# Side-chain recognition between a minibinder and a DUF3786 protein

The target was a DUF3786 domain-containing protein from Bacillota.

Target sequence: MLNDTTNNYLKACETWRQKILGMHIPELLDKLPELQCEEDYLTVKLFAKKFGMDLKTGVIVNLDDFSPAEIISQLNIYTFLWFSTPQARCTDLWVPFRELSGASPFAMAFEKNVLEPLAMTFSGQTEALSQAYETLGGTRLSHSDAGGLVKSFDSIPLKFLFWDGDDEFPAQANILYDRNATDFIHVESTVSLAMEGIERLAAVAGVAIKGPLFKM

Starting minibinder sequence: MLFIDDEFTEEEAEAKGREALENGTVEYAKDDHYEIVVAYLDGDVFVFARDEDGDLTLRFAIRID

In silico complex, binder last:
């Protein structure tokens, strides 16, 4: 049963790998200036970690040690490369998830499986969260109890907002996107970007993720 | 992309999602890339996307309660 779930994610990654091999590398470099070609790889940063997609195979690896990228990172990178439009540009106008184009069908998933885990994981952990933003190359924000501006991809910055709870009220969280984030990646993938962001923040903070989890 | 709440097995999510498409409340949305179908049944929410071949594939299964 667990192997069947893993097989579906591996099949999705294989489908994307085949699609990406059909793309024209000069066009990718043109529409996404943050990409670079370095030897045998198309390289990109995602939450301060450098990944490379092998130009011959389309396989995505961590450039630190050339180990295979985790499935969520592969899906985020492939969909960033595939769905970005040549005219995409940030506006520096920040909106909650539900105001992104096409977000409505995914709103329940975002609330339940992104915002709740963010709030539950970092409840009582505001300094650890704030330090984690900086560890990922971001900056602390003055909004909320522990806010941070962190880049997923350079083109898709995220504003994390966190209000710690007390004896009467649980912690609450929000994530703001640039209004044009969906010109860079499909709205479904803005959900998985946030999930990867939470996983990276928890990892660098040394905090175990809490709350409802997706199977990957 | 496929995200299933850990309250479900994959088999359970597929079965309940298909039941929700038939017997639940269904909403449709279309964006530039996909037709998205959201089905609600018994406090569960299932998000499907119709791919280029016309097949509905389950993308999210969420238990609200």

All structures and mutational effects were inferred from computed predictions, not measured.

## Strand residues facing the target

The first trial, p.Ile62Ala, shortened a residue on the binder's fourth strand that had rested against target Ala109 and Lys112. The variant was predicted to be strongly destabilizing for binding. No reliable bound arrangement emerged, perhaps because a methyl group was too small to cover this helical surface.

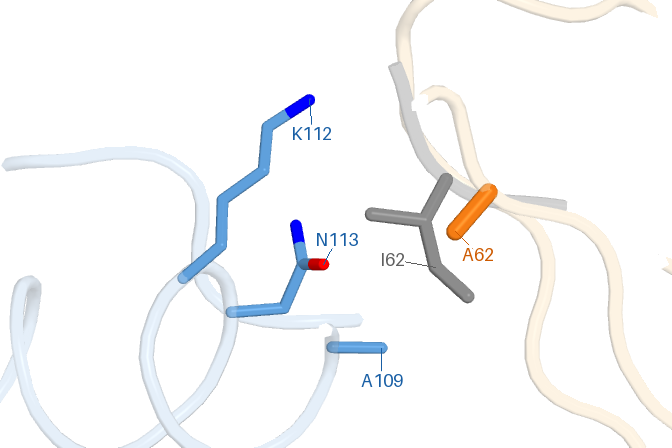
Binder p.Ile62Ala beside target Ala109, Lys112 and Asn113, with the old side chain gray, the new one orange and target residues blue, as in all close-ups. Only one of the repeated predictions is pictured each time, with dashes for its possible hydrogen bonds; the text counts only contacts that most of the models share.

On the second strand, p.Tyr34Ile removed a ring that had lain against target Phe83 and His186. Modelled binding dropped sharply. The binder could no longer be placed with confidence, suggesting that a branched aliphatic group was a poor substitute for a flat face against these two rings.

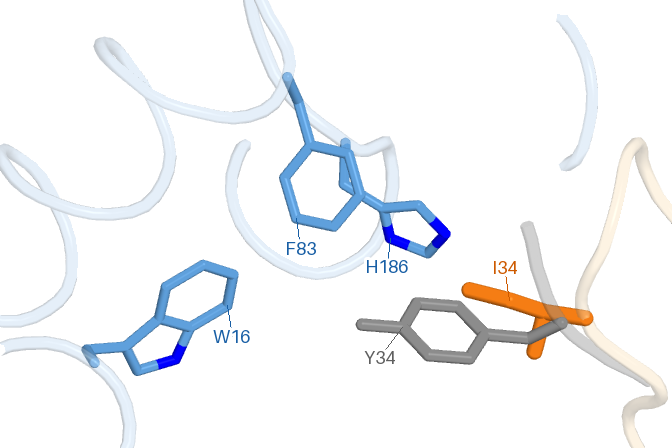
Binder p.Tyr34Ile with target Trp16, Phe83 and His186.

The mutation p.Arg59Glu reversed the charge of a fourth-strand residue that had packed against target Glu188 and formed a salt bridge with it. The binder's predicted hold loosened greatly. Its position became uncertain, plausibly because attraction had given way to repulsion between carboxylates.

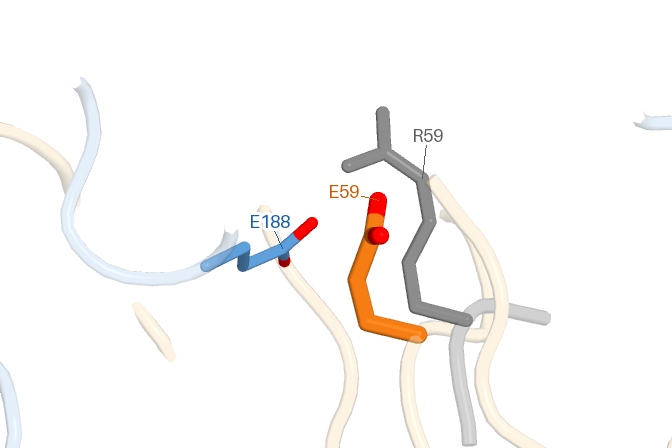
Binder p.Arg59Glu with target Glu188.

The next trial, p.Ile62Trp, enlarged the side chain that met target Ala109 and Lys112. Predicted affinity stayed about the same, and the parent sequence, the best design so far, was retained. Tryptophan lay against target Met108 and Ala109, while the binder's N-terminal loop gained some contacts and lost backbone hydrogen bonds to target Leu213 and Lys215. Position 62 appeared to need nonpolar bulk more than one exact shape.

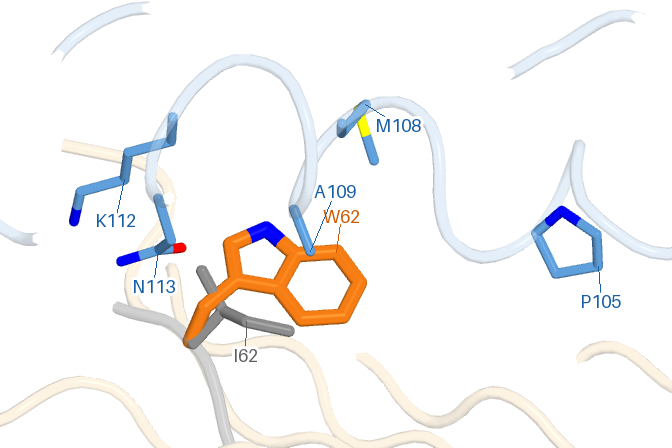
Binder p.Ile62Trp with target Met108, Ala109 and Lys112.

With p.Arg59Leu, a hydrocarbon side chain replaced the salt-bridge partner of target Glu188. This severely hurt computed binding and left no dependable model of the complex. Since leucine is uncharged, repulsion alone seemed insufficient to explain the sensitivity of this position.

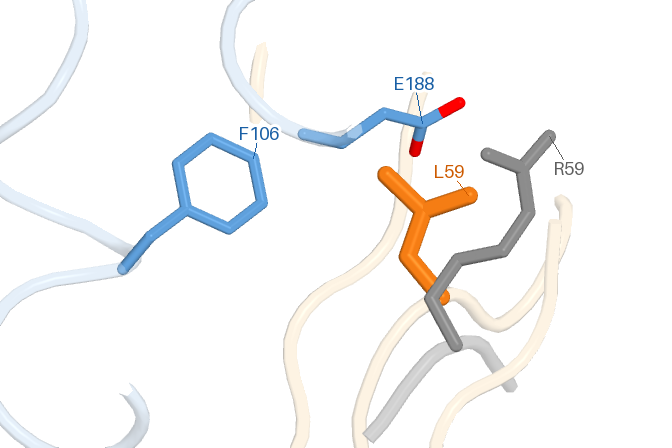
Binder p.Arg59Leu with target Phe106 and Glu188.

The mutation p.Arg59Ile exchanged the same arginine, paired with target Glu188, for a β-branched residue of the kind that strands generally favor. The prediction was a large destabilization of binding. Again the binder had no well-defined placement, implying that strand preference could not make up for the missing charge pair.

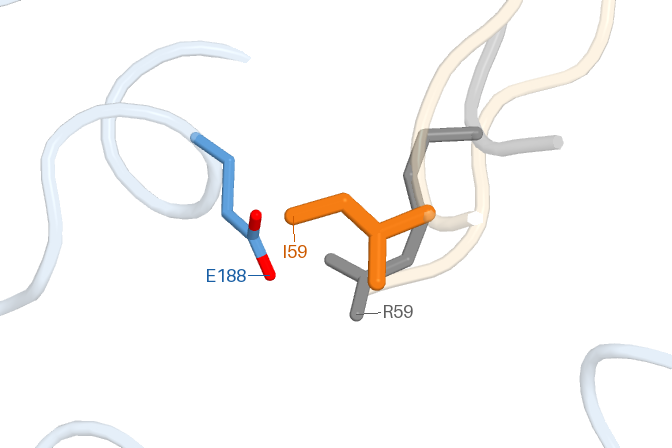
Binder p.Arg59Ile with target Glu188.

Back on the second strand, p.Ile36Tyr altered a residue that had contacted target Pro105 and Phe106. Modelled binding rose substantially, and the variant became the parent sequence. Tyrosine kept both contacts and added hydrogen bonds to target His186 and Glu188. It probably suited this boundary between nonpolar and polar surfaces by offering a ring to one and a hydroxyl to the other.

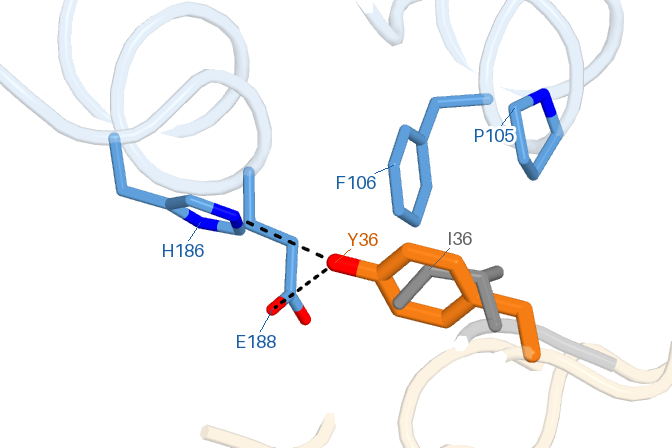
Binder p.Ile36Tyr with target Pro105, Phe106, His186 and Glu188.

## The N-terminal loop and the target's tail

The mutation p.Asp6Pro changed a binder loop residue that had touched target Leu213 and hydrogen-bonded through its backbone to both Leu213 and Lys215. The predicted hold tightened greatly, and proline was carried forward alongside Tyr36. Pro6 gave up those bonds and settled against target Pro212, while binder Met1, Leu2 and Phe3 gained contacts with target Met216, Tyr9 and Glu188, respectively. Proline restricts backbone rotation and may have steadied the loop in a useful shape.

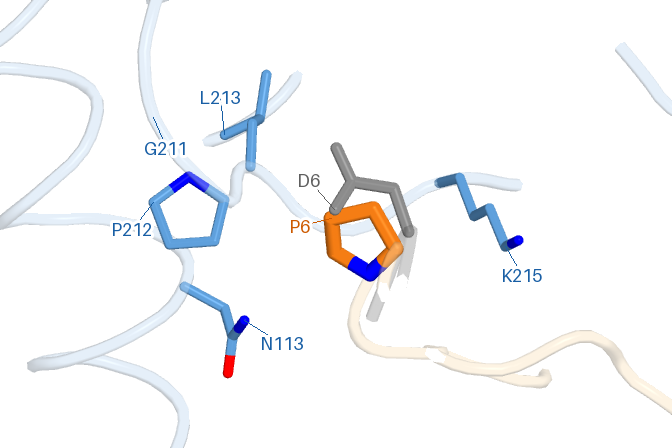
Binder p.Asp6Pro with target Pro212, Leu213 and Lys215.

At the neighboring position, p.Asp5Leu removed a carboxylate that formed a salt bridge with target Lys112 and a hydrogen bond with Asn113. Predicted affinity went down steeply. Leucine reached target Asn113 and Phe214, but binder Ile4 lost its packing and backbone hydrogen bond with target Lys215. The new nonpolar contact apparently could not repay the lost polar interactions.

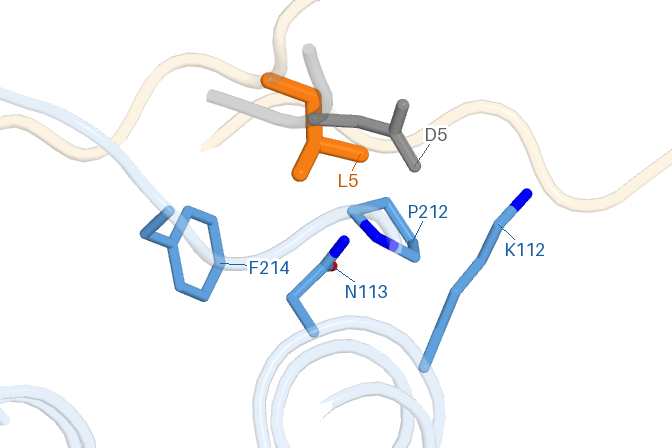
Binder p.Asp5Leu with target Lys112, Asn113 and Phe214.

The trial of p.Pro6Trp put a large aromatic group where proline had met target Pro212. It hurt computed binding badly. Tryptophan leaned on target Lys215 instead, which suggested that proline's fit or its backbone constraint mattered more here than side-chain area.

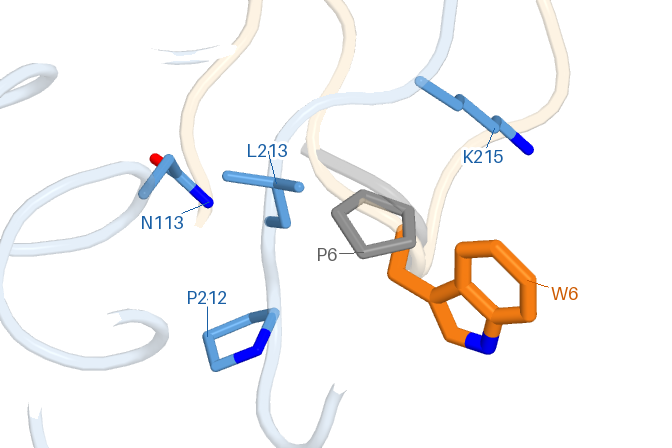
Binder p.Pro6Trp with target Pro212, Leu213 and Lys215.

The mutation p.Ile4Met replaced a loop residue that lay against target Lys215 and shared a backbone hydrogen bond with it. The variant was predicted to be roughly neutral for binding and was not kept. Methionine preserved both interactions, as might be expected of a similarly sized side chain at a position bonded through its main chain.

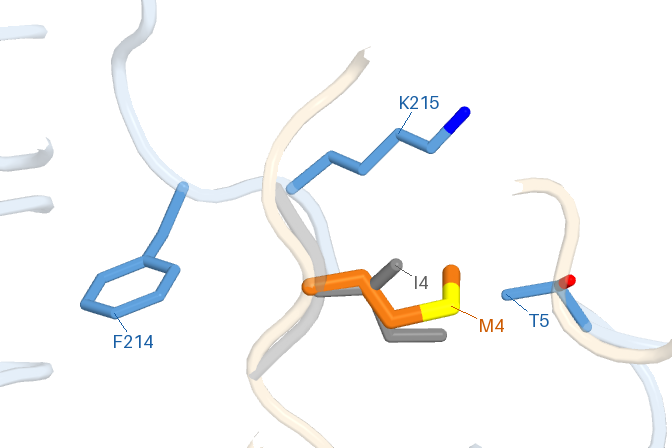
Binder p.Ile4Met with target Thr5, Phe214 and Lys215.

## The surface around target Glu188

With p.Tyr36Leu, the binder lost a side chain that, in the parent sequence, touched target Phe106 and Glu188 and hydrogen-bonded to His186 and Glu188. Modelled binding dropped markedly. Leucine retained only the Phe106 contact. Like the original isoleucine, it presumably lacked both the reach and the polar group to engage the other two residues.

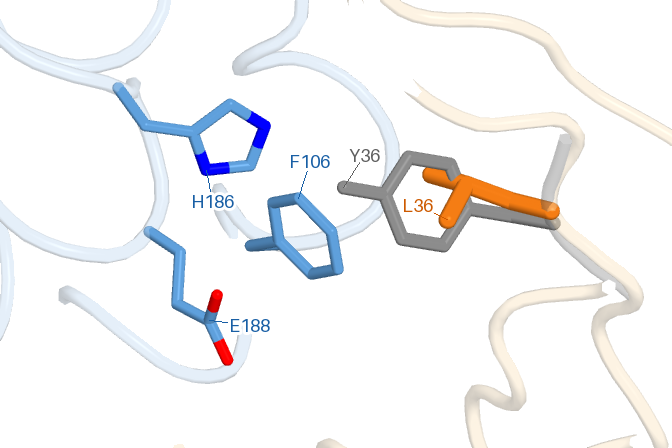
Binder p.Tyr36Leu with target Phe106, His186 and Glu188.

The mutation p.Phe3Tyr added a hydroxyl to a binder loop ring nestled among target Glu188, Val191, Ser192, Met195 and Phe214. The predicted hold loosened. Tyrosine kept most of that packing, reached target Met216, and hydrogen-bonded to Ser192 and the backbone of Glu188. These contacts did not explain the decline, although removing water from a hydroxyl in a largely nonpolar site may have cost more than the bonds returned.

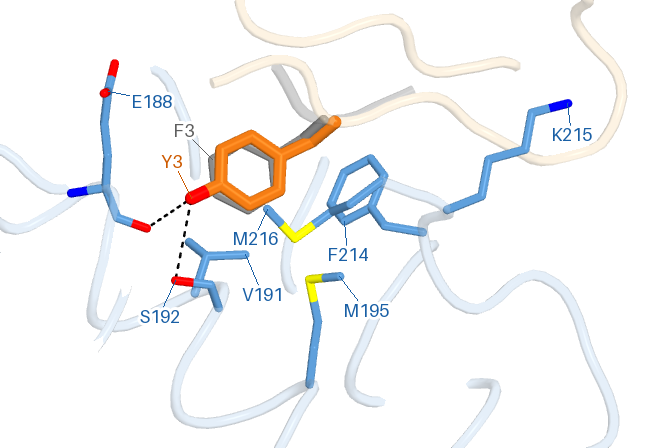
Binder p.Phe3Tyr with target Glu188, Val191, Ser192, Met195, Phe214 and Met216.

In p.Arg59Gln, a neutral polar residue replaced the arginine salt-bridged to target Glu188. Predicted affinity went far down. Glutamine only grazed Glu188, and binder Tyr36 also stopped packing against that residue. Together with the glutamate, leucine and isoleucine variants, this pointed to a need for arginine's positive charge, its length, or both.

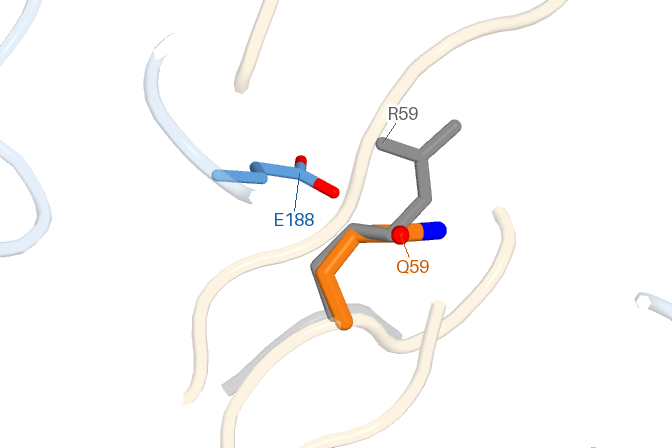
Binder p.Arg59Gln with target Glu188.

The trial of p.Tyr36Phe removed just the hydroxyl that bonded to target His186 and Glu188. It hurt computed binding, though less than leucine had. Phenylalanine still rested against target Phe106 and Glu188 but made neither hydrogen bond. The order of tyrosine, then phenylalanine, then leucine suggested that ring and hydroxyl each contributed.

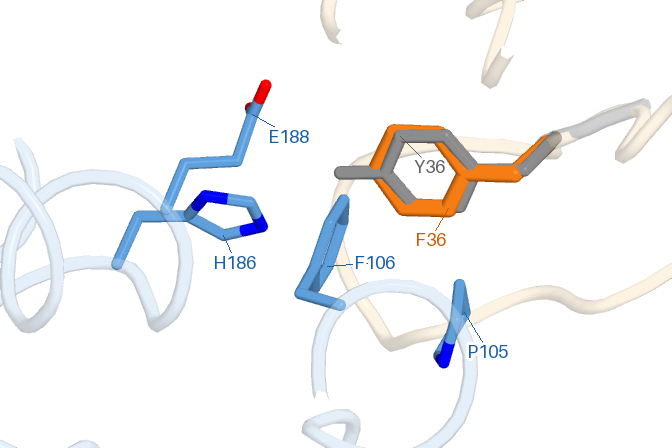
Binder p.Tyr36Phe with target Pro105, Phe106, His186 and Glu188.

On the fourth strand, p.Phe60Leu trimmed a side chain surrounded by target Phe106, Ala109, Glu188, Val191 and Phe214. The variant was predicted to stabilize binding and became the parent sequence. Leucine kept the contacts with Phe106, Ala109 and Phe214. Elsewhere, binder Glu7 gained a salt bridge to target Lys112, while binder Ile4 and Phe8 lost backbone hydrogen bonds to target Lys215. The smaller residue may have let the interface settle differently, but no single contact accounted for the gain.

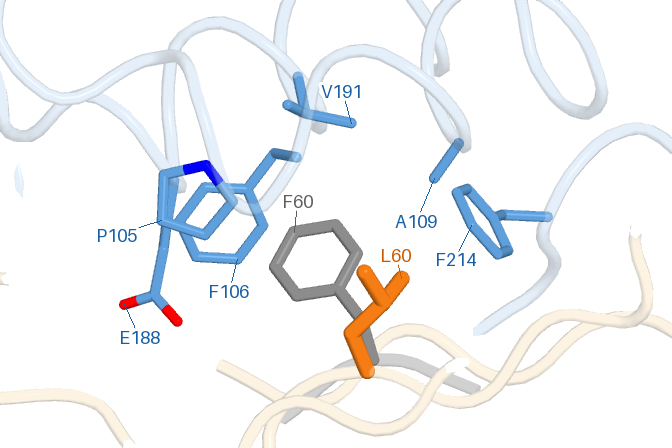
Binder p.Phe60Leu with target Phe106, Ala109, Glu188, Val191 and Phe214.

## The loop beside target Phe214 and Lys215

The mutation p.Ile4Phe enlarged a binder residue that now only brushed target Phe214. Modelled binding dropped, and isoleucine was retained. Phenylalanine restored the packing and backbone hydrogen bond with target Lys215, but binder Met1 and Leu2 lost packing against target Ser192 and Tyr9, and binder Glu7 lost its salt bridge. Accommodating the ring may have disturbed the rest of the loop.

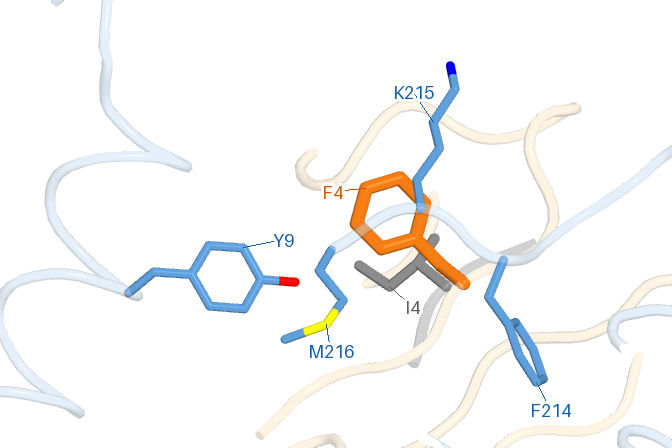
Binder p.Ile4Phe with target Tyr9, Phe214, Lys215 and Met216.

## The interface as a whole

The best design carried p.Asp6Pro/p.Ile36Tyr/p.Phe60Leu. Its interface was modelled with confidence, and its predicted binding was far better than that of the starting sequence.

Final minibinder sequence: MLFIDPEFTEEEAEAKGREALENGTVEYAKDDHYEYVVAYLDGDVFVFARDEDGDLTLRLAIRID

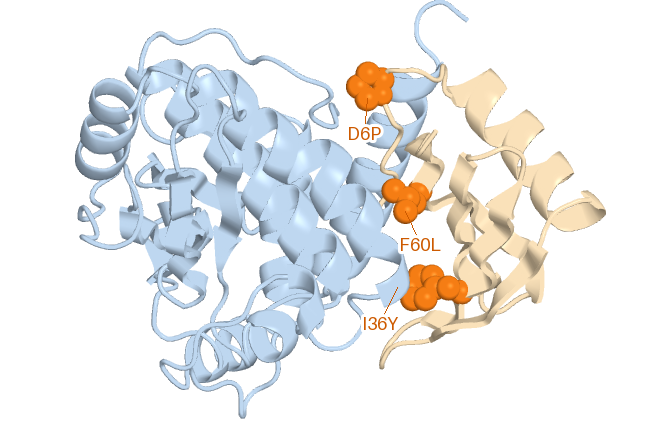
The final complex, with the target pale blue, the binder pale orange and the side chains that differ from the start shown as orange spheres.

On the binder's strands, the predictions favored specific polar partners set among nonpolar side chains. Arginine at position 59 paired with target Glu188, and tyrosine at 36 covered target Pro105 and Phe106 while hydrogen-bonding to His186. Tyrosine was also preferred to isoleucine at 34, against target Phe83 and His186. Position 62 called for a substantial hydrophobic group near target Ala109, whereas position 60 did better with leucine than with phenylalanine.

In the binder's N-terminal loop, the predictions favored phenylalanine at 3 against target Val191, Met195 and Phe214, aspartate at 5 for target Lys112 and Asn113, and proline at 6 beside target Pro212. Isoleucine and methionine served about equally at 4. The changes to avoid were replacing Arg59 with a neutral or acidic residue, making positions 5, 34 or 36 aliphatic, cutting position 62 back to alanine, adding a hydroxyl to Phe3 or taking it from Tyr36, and placing bulky aromatic rings at 4 or 6.